A minibinder against a Listeria DUF1642 protein

A loop phenylalanine, with an aspartate and a threonine beside it, was the landmark of this site on a DUF1642 domain-containing protein from Listeria. The rest was mostly strands and their connecting loops, one rich in glycine and another basic. All structures and outcomes here were computed, with no experimental confirmation.

Target sequence: MKTSEFKQAVEELGYSIGFGGASEPCFSINNRKGTLAFVEVYKVVGIDTTFGRFEQLSDAEKQSLGALLFEYAATPLDEREPERKWYLRDPVISDESFNYLKINRKTGTRTYGEKYDYGDNWQTSYTRAEIEAFTFSTEHLIEDEVSE

Starting binder, 80 residues: MRRYYRDRYKGEVLLVFEEPVKKALKFLENFEVDEKLVSRLKEIVENYDEIEGEIEFKINGYFAIVEKGEENSVYIAVYE

This is the structural model for those sequences.
Amino acid sequence: MKTSEFKQAVEELGYSIGFGGASEPCFSINNRKGTLAFVEVYKVVGIDTTFGRFEQLSDAEKQSLGALLFEYAATPLDEREPERKWYLRDPVISDESFNYLKINRKTGTRTYGEKYDYGDNWQTSYTRAEIEAFTFSTEHLIEDEVSE
Amino acid sequence: MRRYYRDRYKGEVLLVFEEPVKKALKFLENFEVDEKLVSRLKEIVENYDEIEGEIEFKINGYFAIVEKGEENSVYIAVYE
Repeated sequence: MKTSEFKQAVEELGYSIGFGGASEPCFSINNRKGTLAFVEVYKVVGIDTTFGRFEQLSDAEKQSLGALLFEYAATPLDEREPERKWYLRDPVISDESFNYLKINRKTGTRTYGEKYDYGDNWQTSYTRAEIEAFTFSTEHLIEDEVSE
Repeated sequence: MRRYYRDRYKGEVLLVFEEPVKKALKFLENFEVDEKLVSRLKEIVENYDEIEGEIEFKINGYFAIVEKGEENSVYIAVYE
């Protein structure tokens, strides 16, 4: 579950979500009567529902909020944010029509071209995990982060 | 940060959050607690630039702490 999806789901239940905590970064989930829960930003299963206003929720409210809190908090940290991607550019070639790494998804064939994604089998942007898994060197390429 | 919201010598935690001033004021408009407490909190947050250090006060049995945060954010803790 992504952080943006979690925030939206909390608000759809009728609660507000903000930041909180003193020693660790947390999301603070609140209703009109006060703080209901914390969820730690940088911890797996970092849930705190020991607030009095959580105890005052109905069983149905505890169940719906509690299930949502656990689903997000159980999400691995590296899955909570949109996956970052990079183009790989050969700095020796100045022509942007020909200086970005492309890899065929089906054959693994490598070539250079423009970074635009035509929706075909040629991949033009890569995750950190994909770059680290390459069986060839990319130390000579410039990493240009993909902006949304 | 656990220290602030878990300080049982100040009472039971009622509210703890840190938000940009605009979002904090929107929350306080609908905060269904003591009217004098909410009014004082709004006043302090509306005068964000005048917040220095940790502002502490008591109203009607509530103990409140307000601090300036980074990037136009405000930290609010309330105990009862």

The binder's first strand made backbone hydrogen bonds to target Phe19, Ser28 and Thr35. Its N-terminal loop lay near target Asp48 and Phe51, and the loop after its first helix met target Arg32 and Lys33. Each mutant was made from, and compared with, the best design so far, called the parent.

The first mutant, E12D+V21K, changed Glu12 in the binder's first strand and Val21 in its first helix, neither in steady contact with the target. Predicted binding came out stronger than for the parent, and both changes were kept. The new residues made no steady contact either, though binder Tyr75 now rested on target Gly21. Any benefit was probably indirect.

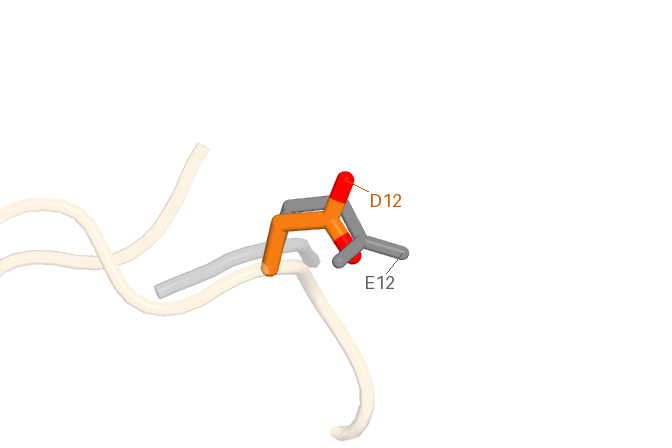
The E12D change, with the old side chain gray and the new one orange; target residues, blue in other close-ups, are too distant to appear. Here and below, any dashes link polar atoms that lie close in one sampled model; the description keeps to bonds found in a majority of the models.

R3H+V16R replaced binder Arg3, which grazed target Gly21 and Ala22, and binder Val16, which lay against target Phe38 while its backbone bonded to target Ser28 and Thr35. Predicted affinity was badly compromised. The mutant could not be placed reliably on the target. A long, charged arginine may not fit where valine met an aromatic ring, though the histidine could also have contributed.

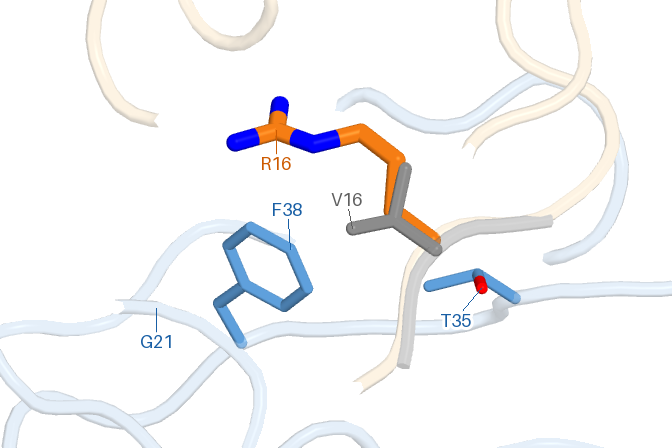
The V16R change, with target Gly21, Thr35 and Phe38.

F31Y+E32Q altered the loop after the first helix. Binder Phe31 leaned on target Lys33, and binder Glu32 held target Arg32 through packing, a backbone hydrogen bond and a salt bridge. Carrying these changes, the binder was severely impaired in modelled binding. No dependable arrangement emerged. Glutamine cannot form the salt bridge, a plausible cost that could not be separated from that of the added hydroxyl.

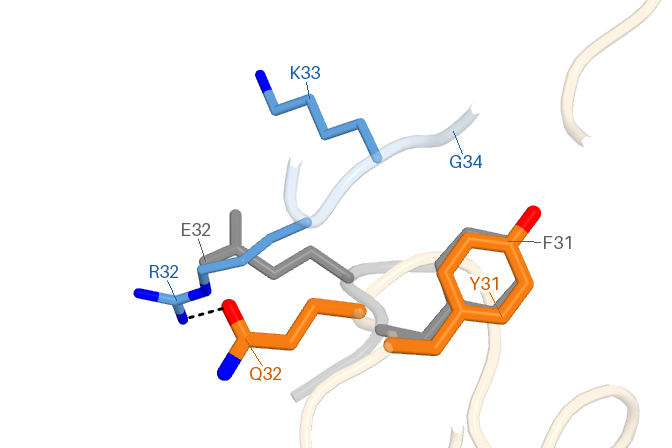
The F31Y+E32Q changes, with target Arg32, Lys33 and Gly34.

Y5M+F31I exchanged two binder loop aromatics: Tyr5, which touched target Ala22 and Phe38, and Phe31, against target Lys33. Binding after these changes was predicted to be greatly reduced. The binder's position was uncertain, leaving no contacts to interpret. A flat ring may cover the hydrocarbon stem of a lysine better than branched isoleucine does.

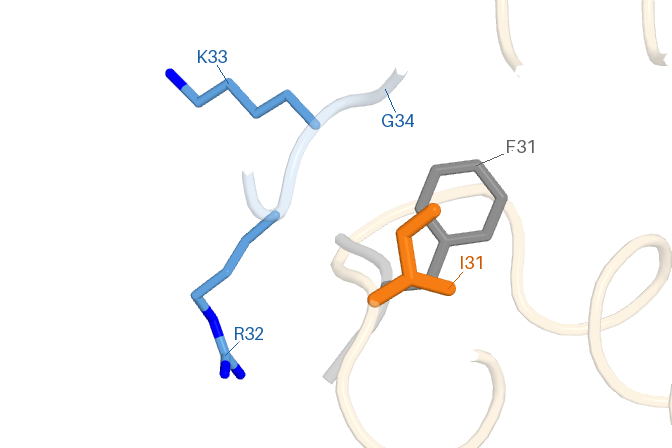
The F31I change, with target Arg32, Lys33 and Gly34.

F17Q+F31M again changed the partner of target Lys33, along with Phe17 in the binder's first strand, which brushed target Phe19, Ser28 and Asn30. When the pair was introduced, computed binding weakened sharply. There was no trustworthy model of the complex. Flexible methionine may be a poor substitute for a ring, or binder Phe17 may have supported the binder's own fold.

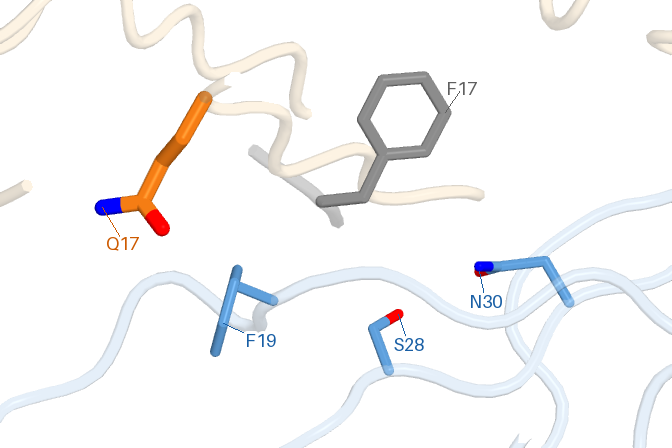
The F17Q change laid onto the parent's pose, with target Phe19, Ser28 and Asn30.

E19F+K36E replaced Glu19 in the binder's first strand, which touched target Gly18 and hydrogen-bonded to its backbone, and Lys36 in the binder's second helix, which had no steady target partner. Predicted binding came out far stronger, and this mutant became the parent. Binder Phe19 lay across target Ile17 and Gly18, and binder Val16 gained packing against target Thr35. Glycine leaves a strand's backbone exposed as a flat surface suited to a ring, so the phenylalanine was the likelier contributor, although it was not tested alone.

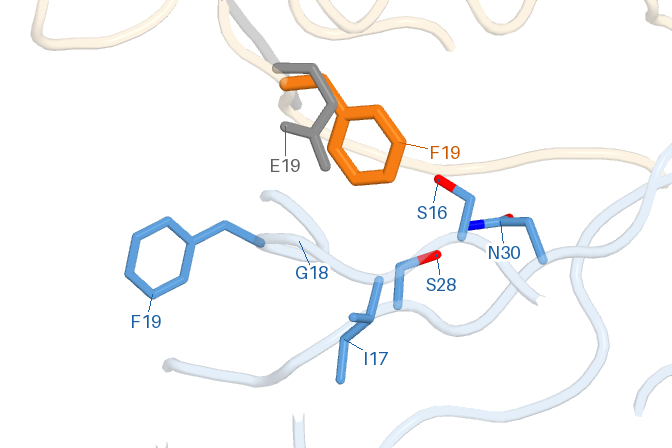
The E19F change, with target Ser16, Ile17, Gly18 and Asn30 among its neighbours.

K23R+E80H changed Lys23 in the binder's first helix, which bonded to the backbone of target Ile17, and the binder's terminal Glu80, which formed a salt bridge with target Arg53. Expected affinity was heavily compromised. Binder Arg23 kept the hydrogen bond and added a salt bridge to target Glu11, but binder His80 made no lasting contact. The new ion pair may not have repaid the loss of the old one.

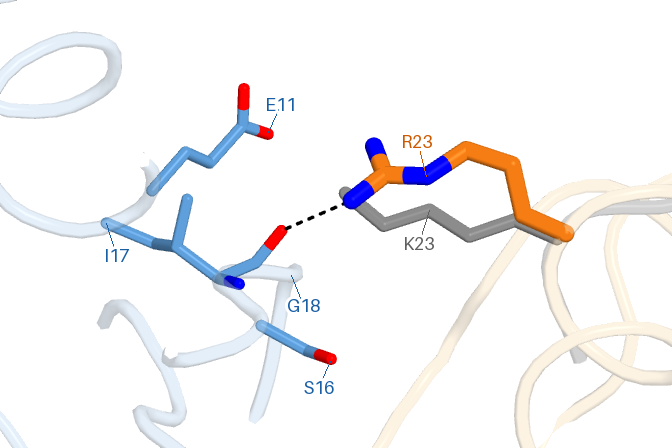
The K23R change, with target Glu11, Ser16, Ile17 and Gly18.

F17N+E32F replaced binder Phe17, lightly touching target Phe19, Gly20, Ser28 and Asn30, and binder Glu32, the partner of target Arg32. Relative to the parent, the mutant was greatly impaired in predicted binding. It found no convincing placement. Each change removed something lost in an earlier poor mutant, the ring at 17 or the charge at 32, and either could have been responsible.

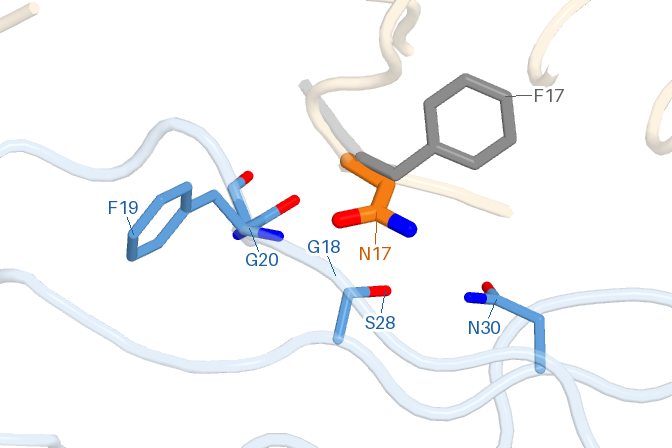
The F17N change laid onto the parent's pose, with target Phe19, Gly20, Ser28 and Asn30.

Y5V+L14Q changed binder Tyr5, then against target Ala22, Phe38 and Phe51, and binder Leu14, a first-strand residue that paired backbones with target Thr35 and touched target Arg53. Binding afterwards was computed to be much reduced. Binder Gln14 kept the pairing and added hydrogen bonds to target Arg53 and the backbone of target Lys33, while binder Val5 had no stable contact. Valine was probably too short to reach the aromatic patch, and new hydrogen bonds may gain little when they compete with water.

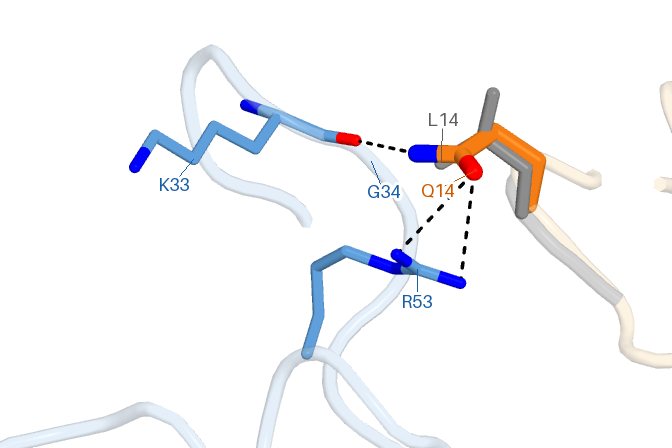
The L14Q change, with target Lys33, Gly34 and Arg53.

L14H+L15D replaced that same leucine and its binder neighbour Leu15, which sat on target Gly34. When these changes were introduced, predicted binding weakened drastically. The complex could not be modelled with confidence. Two polar side chains, one charged, may have been costly to strip of water or may have unsettled the binder's pairing strand.

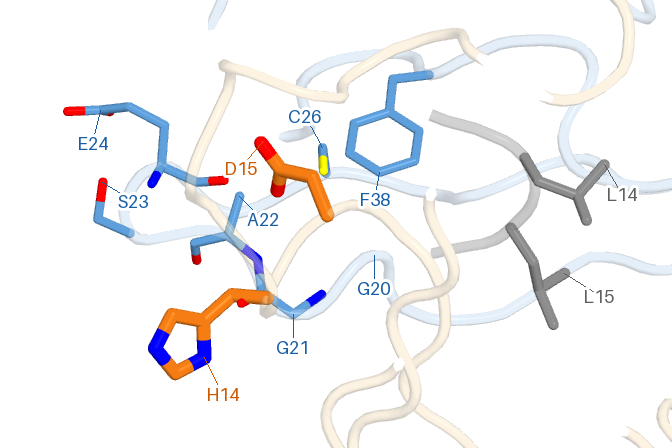
The L14H+L15D changes laid onto the parent's pose, with target residues including Gly20, Ala22, Glu24 and Phe38.

E18G+F19V changed binder Glu18, whose backbone paired with target Phe19, and the binder's ring over target Ile17 and Gly18. Modelled binding came out weaker than for the parent. Binder Gly18 kept the backbone bond, but binder Val19 only skimmed the surface the ring had covered, and binder Tyr5 lost its hold on target Ala22 and Phe38. Less coverage and a more flexible strand were both plausible causes.

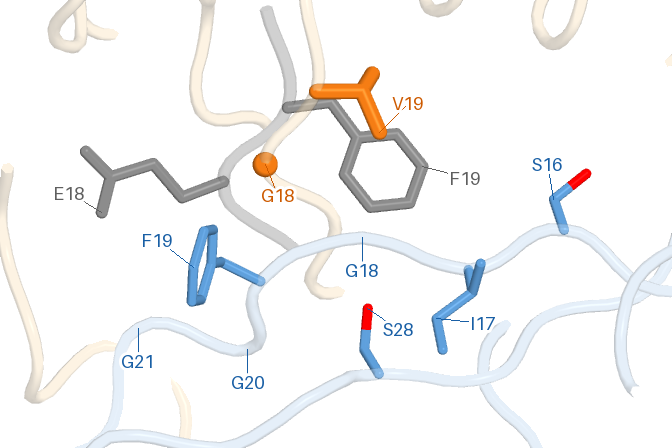
The E18G+F19V changes, with target Ser16 through Gly21 and Ser28.

F27W+Y75H replaced Phe27 in the binder's first helix, against target Asn30 and Asn31, and Tyr75 in its last strand, against target Gly21. Predicted affinity was severely compromised. Binder Trp27 stayed on target Asn30 and bonded to target Ser16 but left target Asn31, while binder His75 merely grazed target Gly20. One ring may have been too bulky and the other too small, and new contacts from binder Met1 did not compensate.

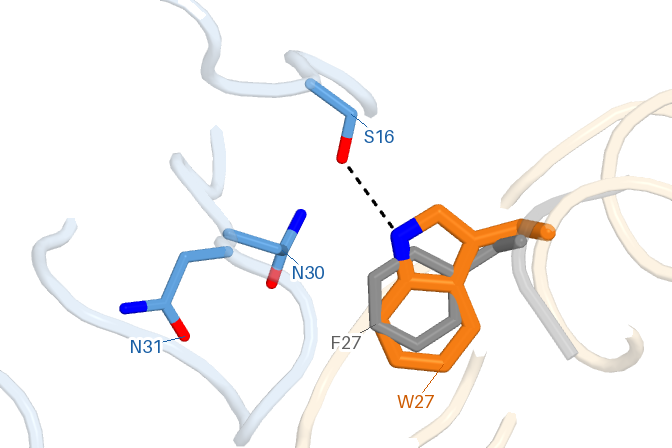
The F27W change, with target Ser16, Asn30 and Asn31.

R3D+V13L changed binder Arg3, which brushed target Gly21 and Ser23, and Val13 in the binder's first strand, which rested on target Phe51. Carrying both, the binder was strongly impaired in computed binding. Binder Leu13 still met that ring, whereas binder Asp3 had no steady partner. Binder Arg2 engaged target Phe38 and Asp48, binder Tyr5 left target Phe38, and binder Tyr75 left target Gly21. Either the charge reversal or the larger leucine might have displaced the N-terminal loop.

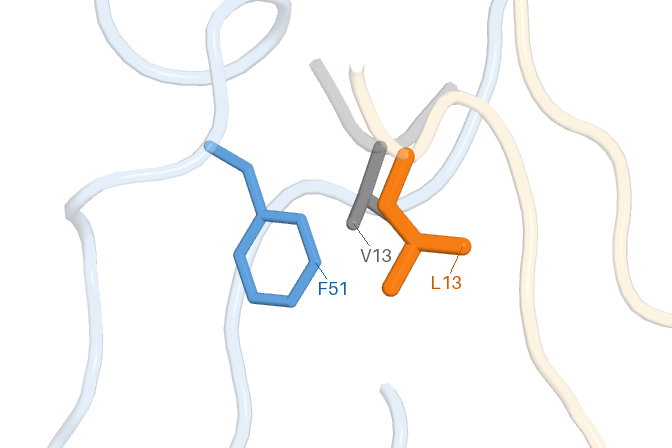
The V13L change, with target Phe51.

R6E+E80N replaced the binder's loop residue Arg6, hydrogen-bonded to target Thr50, and its Glu80, paired with target Arg53. Binding after these changes was predicted to fall steeply. Neither new residue held a contact, and binder Leu14 also came off target Arg53. Glutamate near target Asp48 was probably unwelcome, and once again removal of the terminal salt bridge accompanied a large loss.

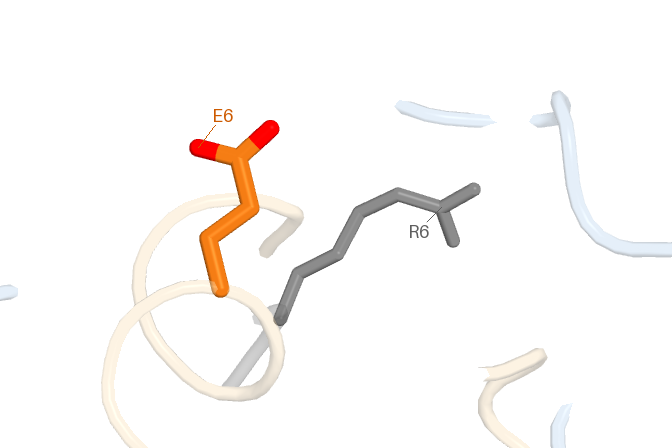
The R6E change, with the parent laid onto the mutant's pose and no target residue near enough to draw.

F19Y+K26E added a hydroxyl to the binder's ring over target Ile17 and Gly18 and changed Lys26 in its first helix, which had no steady contact. When the pair was introduced, predicted binding improved, and both changes were carried forward. Binder Tyr19 retained the packing and hydrogen-bonded to target Ser16 and Asn30, while binder Glu26 stayed out of steady contact. Adding polar bonds without giving up the ring was the likeliest explanation, though a charge effect remained possible.

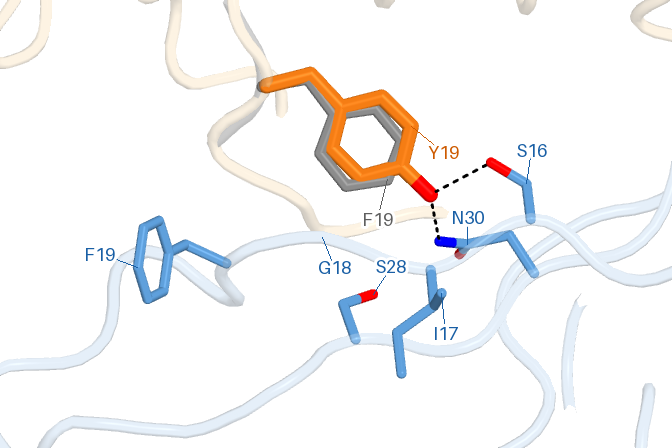
The F19Y change, with target Ser16, Ile17, Gly18 and Asn30 among its neighbours.

Y5R+E32D changed binder Tyr5, which touched target Phe38, Asp48 and Phe51 and bonded to the aspartate, and shortened the acid facing target Arg32. Predicted binding came out about equal, so the parent was retained. Binder Arg5 moved to target Gly21, while binder Asp32 kept its backbone bond and formed salt bridges with both target Arg32 and Lys33. Gains at the basic loop may have offset losses at the aromatic patch, where binder Val16 now also reached target Phe51.

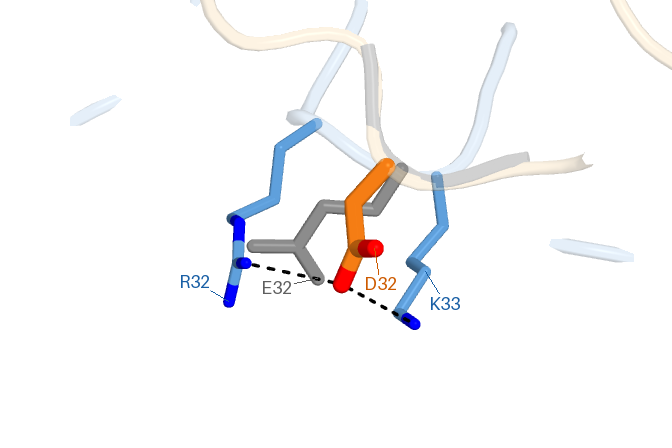
The E32D change, with target Arg32 and Lys33.

V13W+Y19I replaced binder Val13, on target Phe51, and binder Tyr19, which covered target Ile17 and Gly18 and bonded to target Ser16 and Asn30. Expected affinity was greatly compromised. Binder Trp13 and Ile19 scarcely met their respective surfaces, the tyrosine's hydrogen bonds were gone, and binder Tyr5 lost contact with target Phe51 and its bond to target Asp48. Tryptophan may have crowded that corner, and isoleucine, like valine, seemed a poor replacement for a ring.

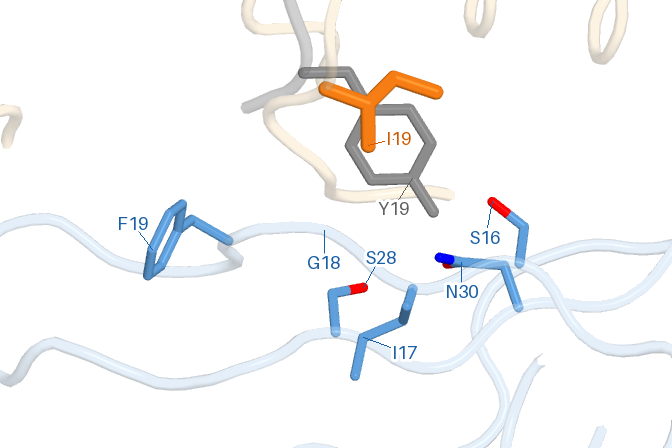
The Y19I change, with target Ser16, Ile17, Gly18 and Asn30 among its neighbours.

The best design overall carried E12D+E19Y+V21K+K26E+K36E and was predicted to bind far more strongly than the starting binder, with a confidently modelled interface.

Final sequence: MRRYYRDRYKGDVLLVFEYPKKKALEFLENFEVDEELVSRLKEIVENYDEIEGEIEFKINGYFAIVEKGEENSVYIAVYE

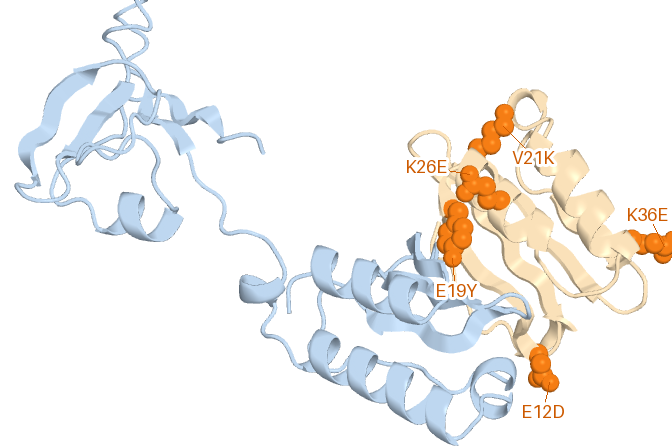
The final complex, with the target pale blue, the binder pale orange and side chains that differ from the start as orange spheres.

The predictions favored a binder strand that made backbone bonds to the target through positions 14, 16 and 18, with nonpolar side chains from 13 to 17. The clearest preference was for an aromatic ring at binder position 19 over target Ile17 and Gly18, best of all a tyrosine that also reached target Ser16 and Asn30. They also favored an acid at binder position 32 for target Arg32, glutamate at 80 for target Arg53, and arginine at 6 near target Asp48 and Thr50. Binder Phe27, Phe31 and Tyr75 supplied flanking packing, as did binder Tyr5, whose replacement was tolerated only in Y5R+E32D.

Because every change came in a pair, these preferences remained inferences. On that footing, the predictions argued against polar replacements in the nonpolar stretch of the binder's strand, valine or isoleucine at 19, extra bulk at 13 or 27, acids at 3 or 6, replacing the phenylalanine at 31, and giving up the negative charge at 32 or 80.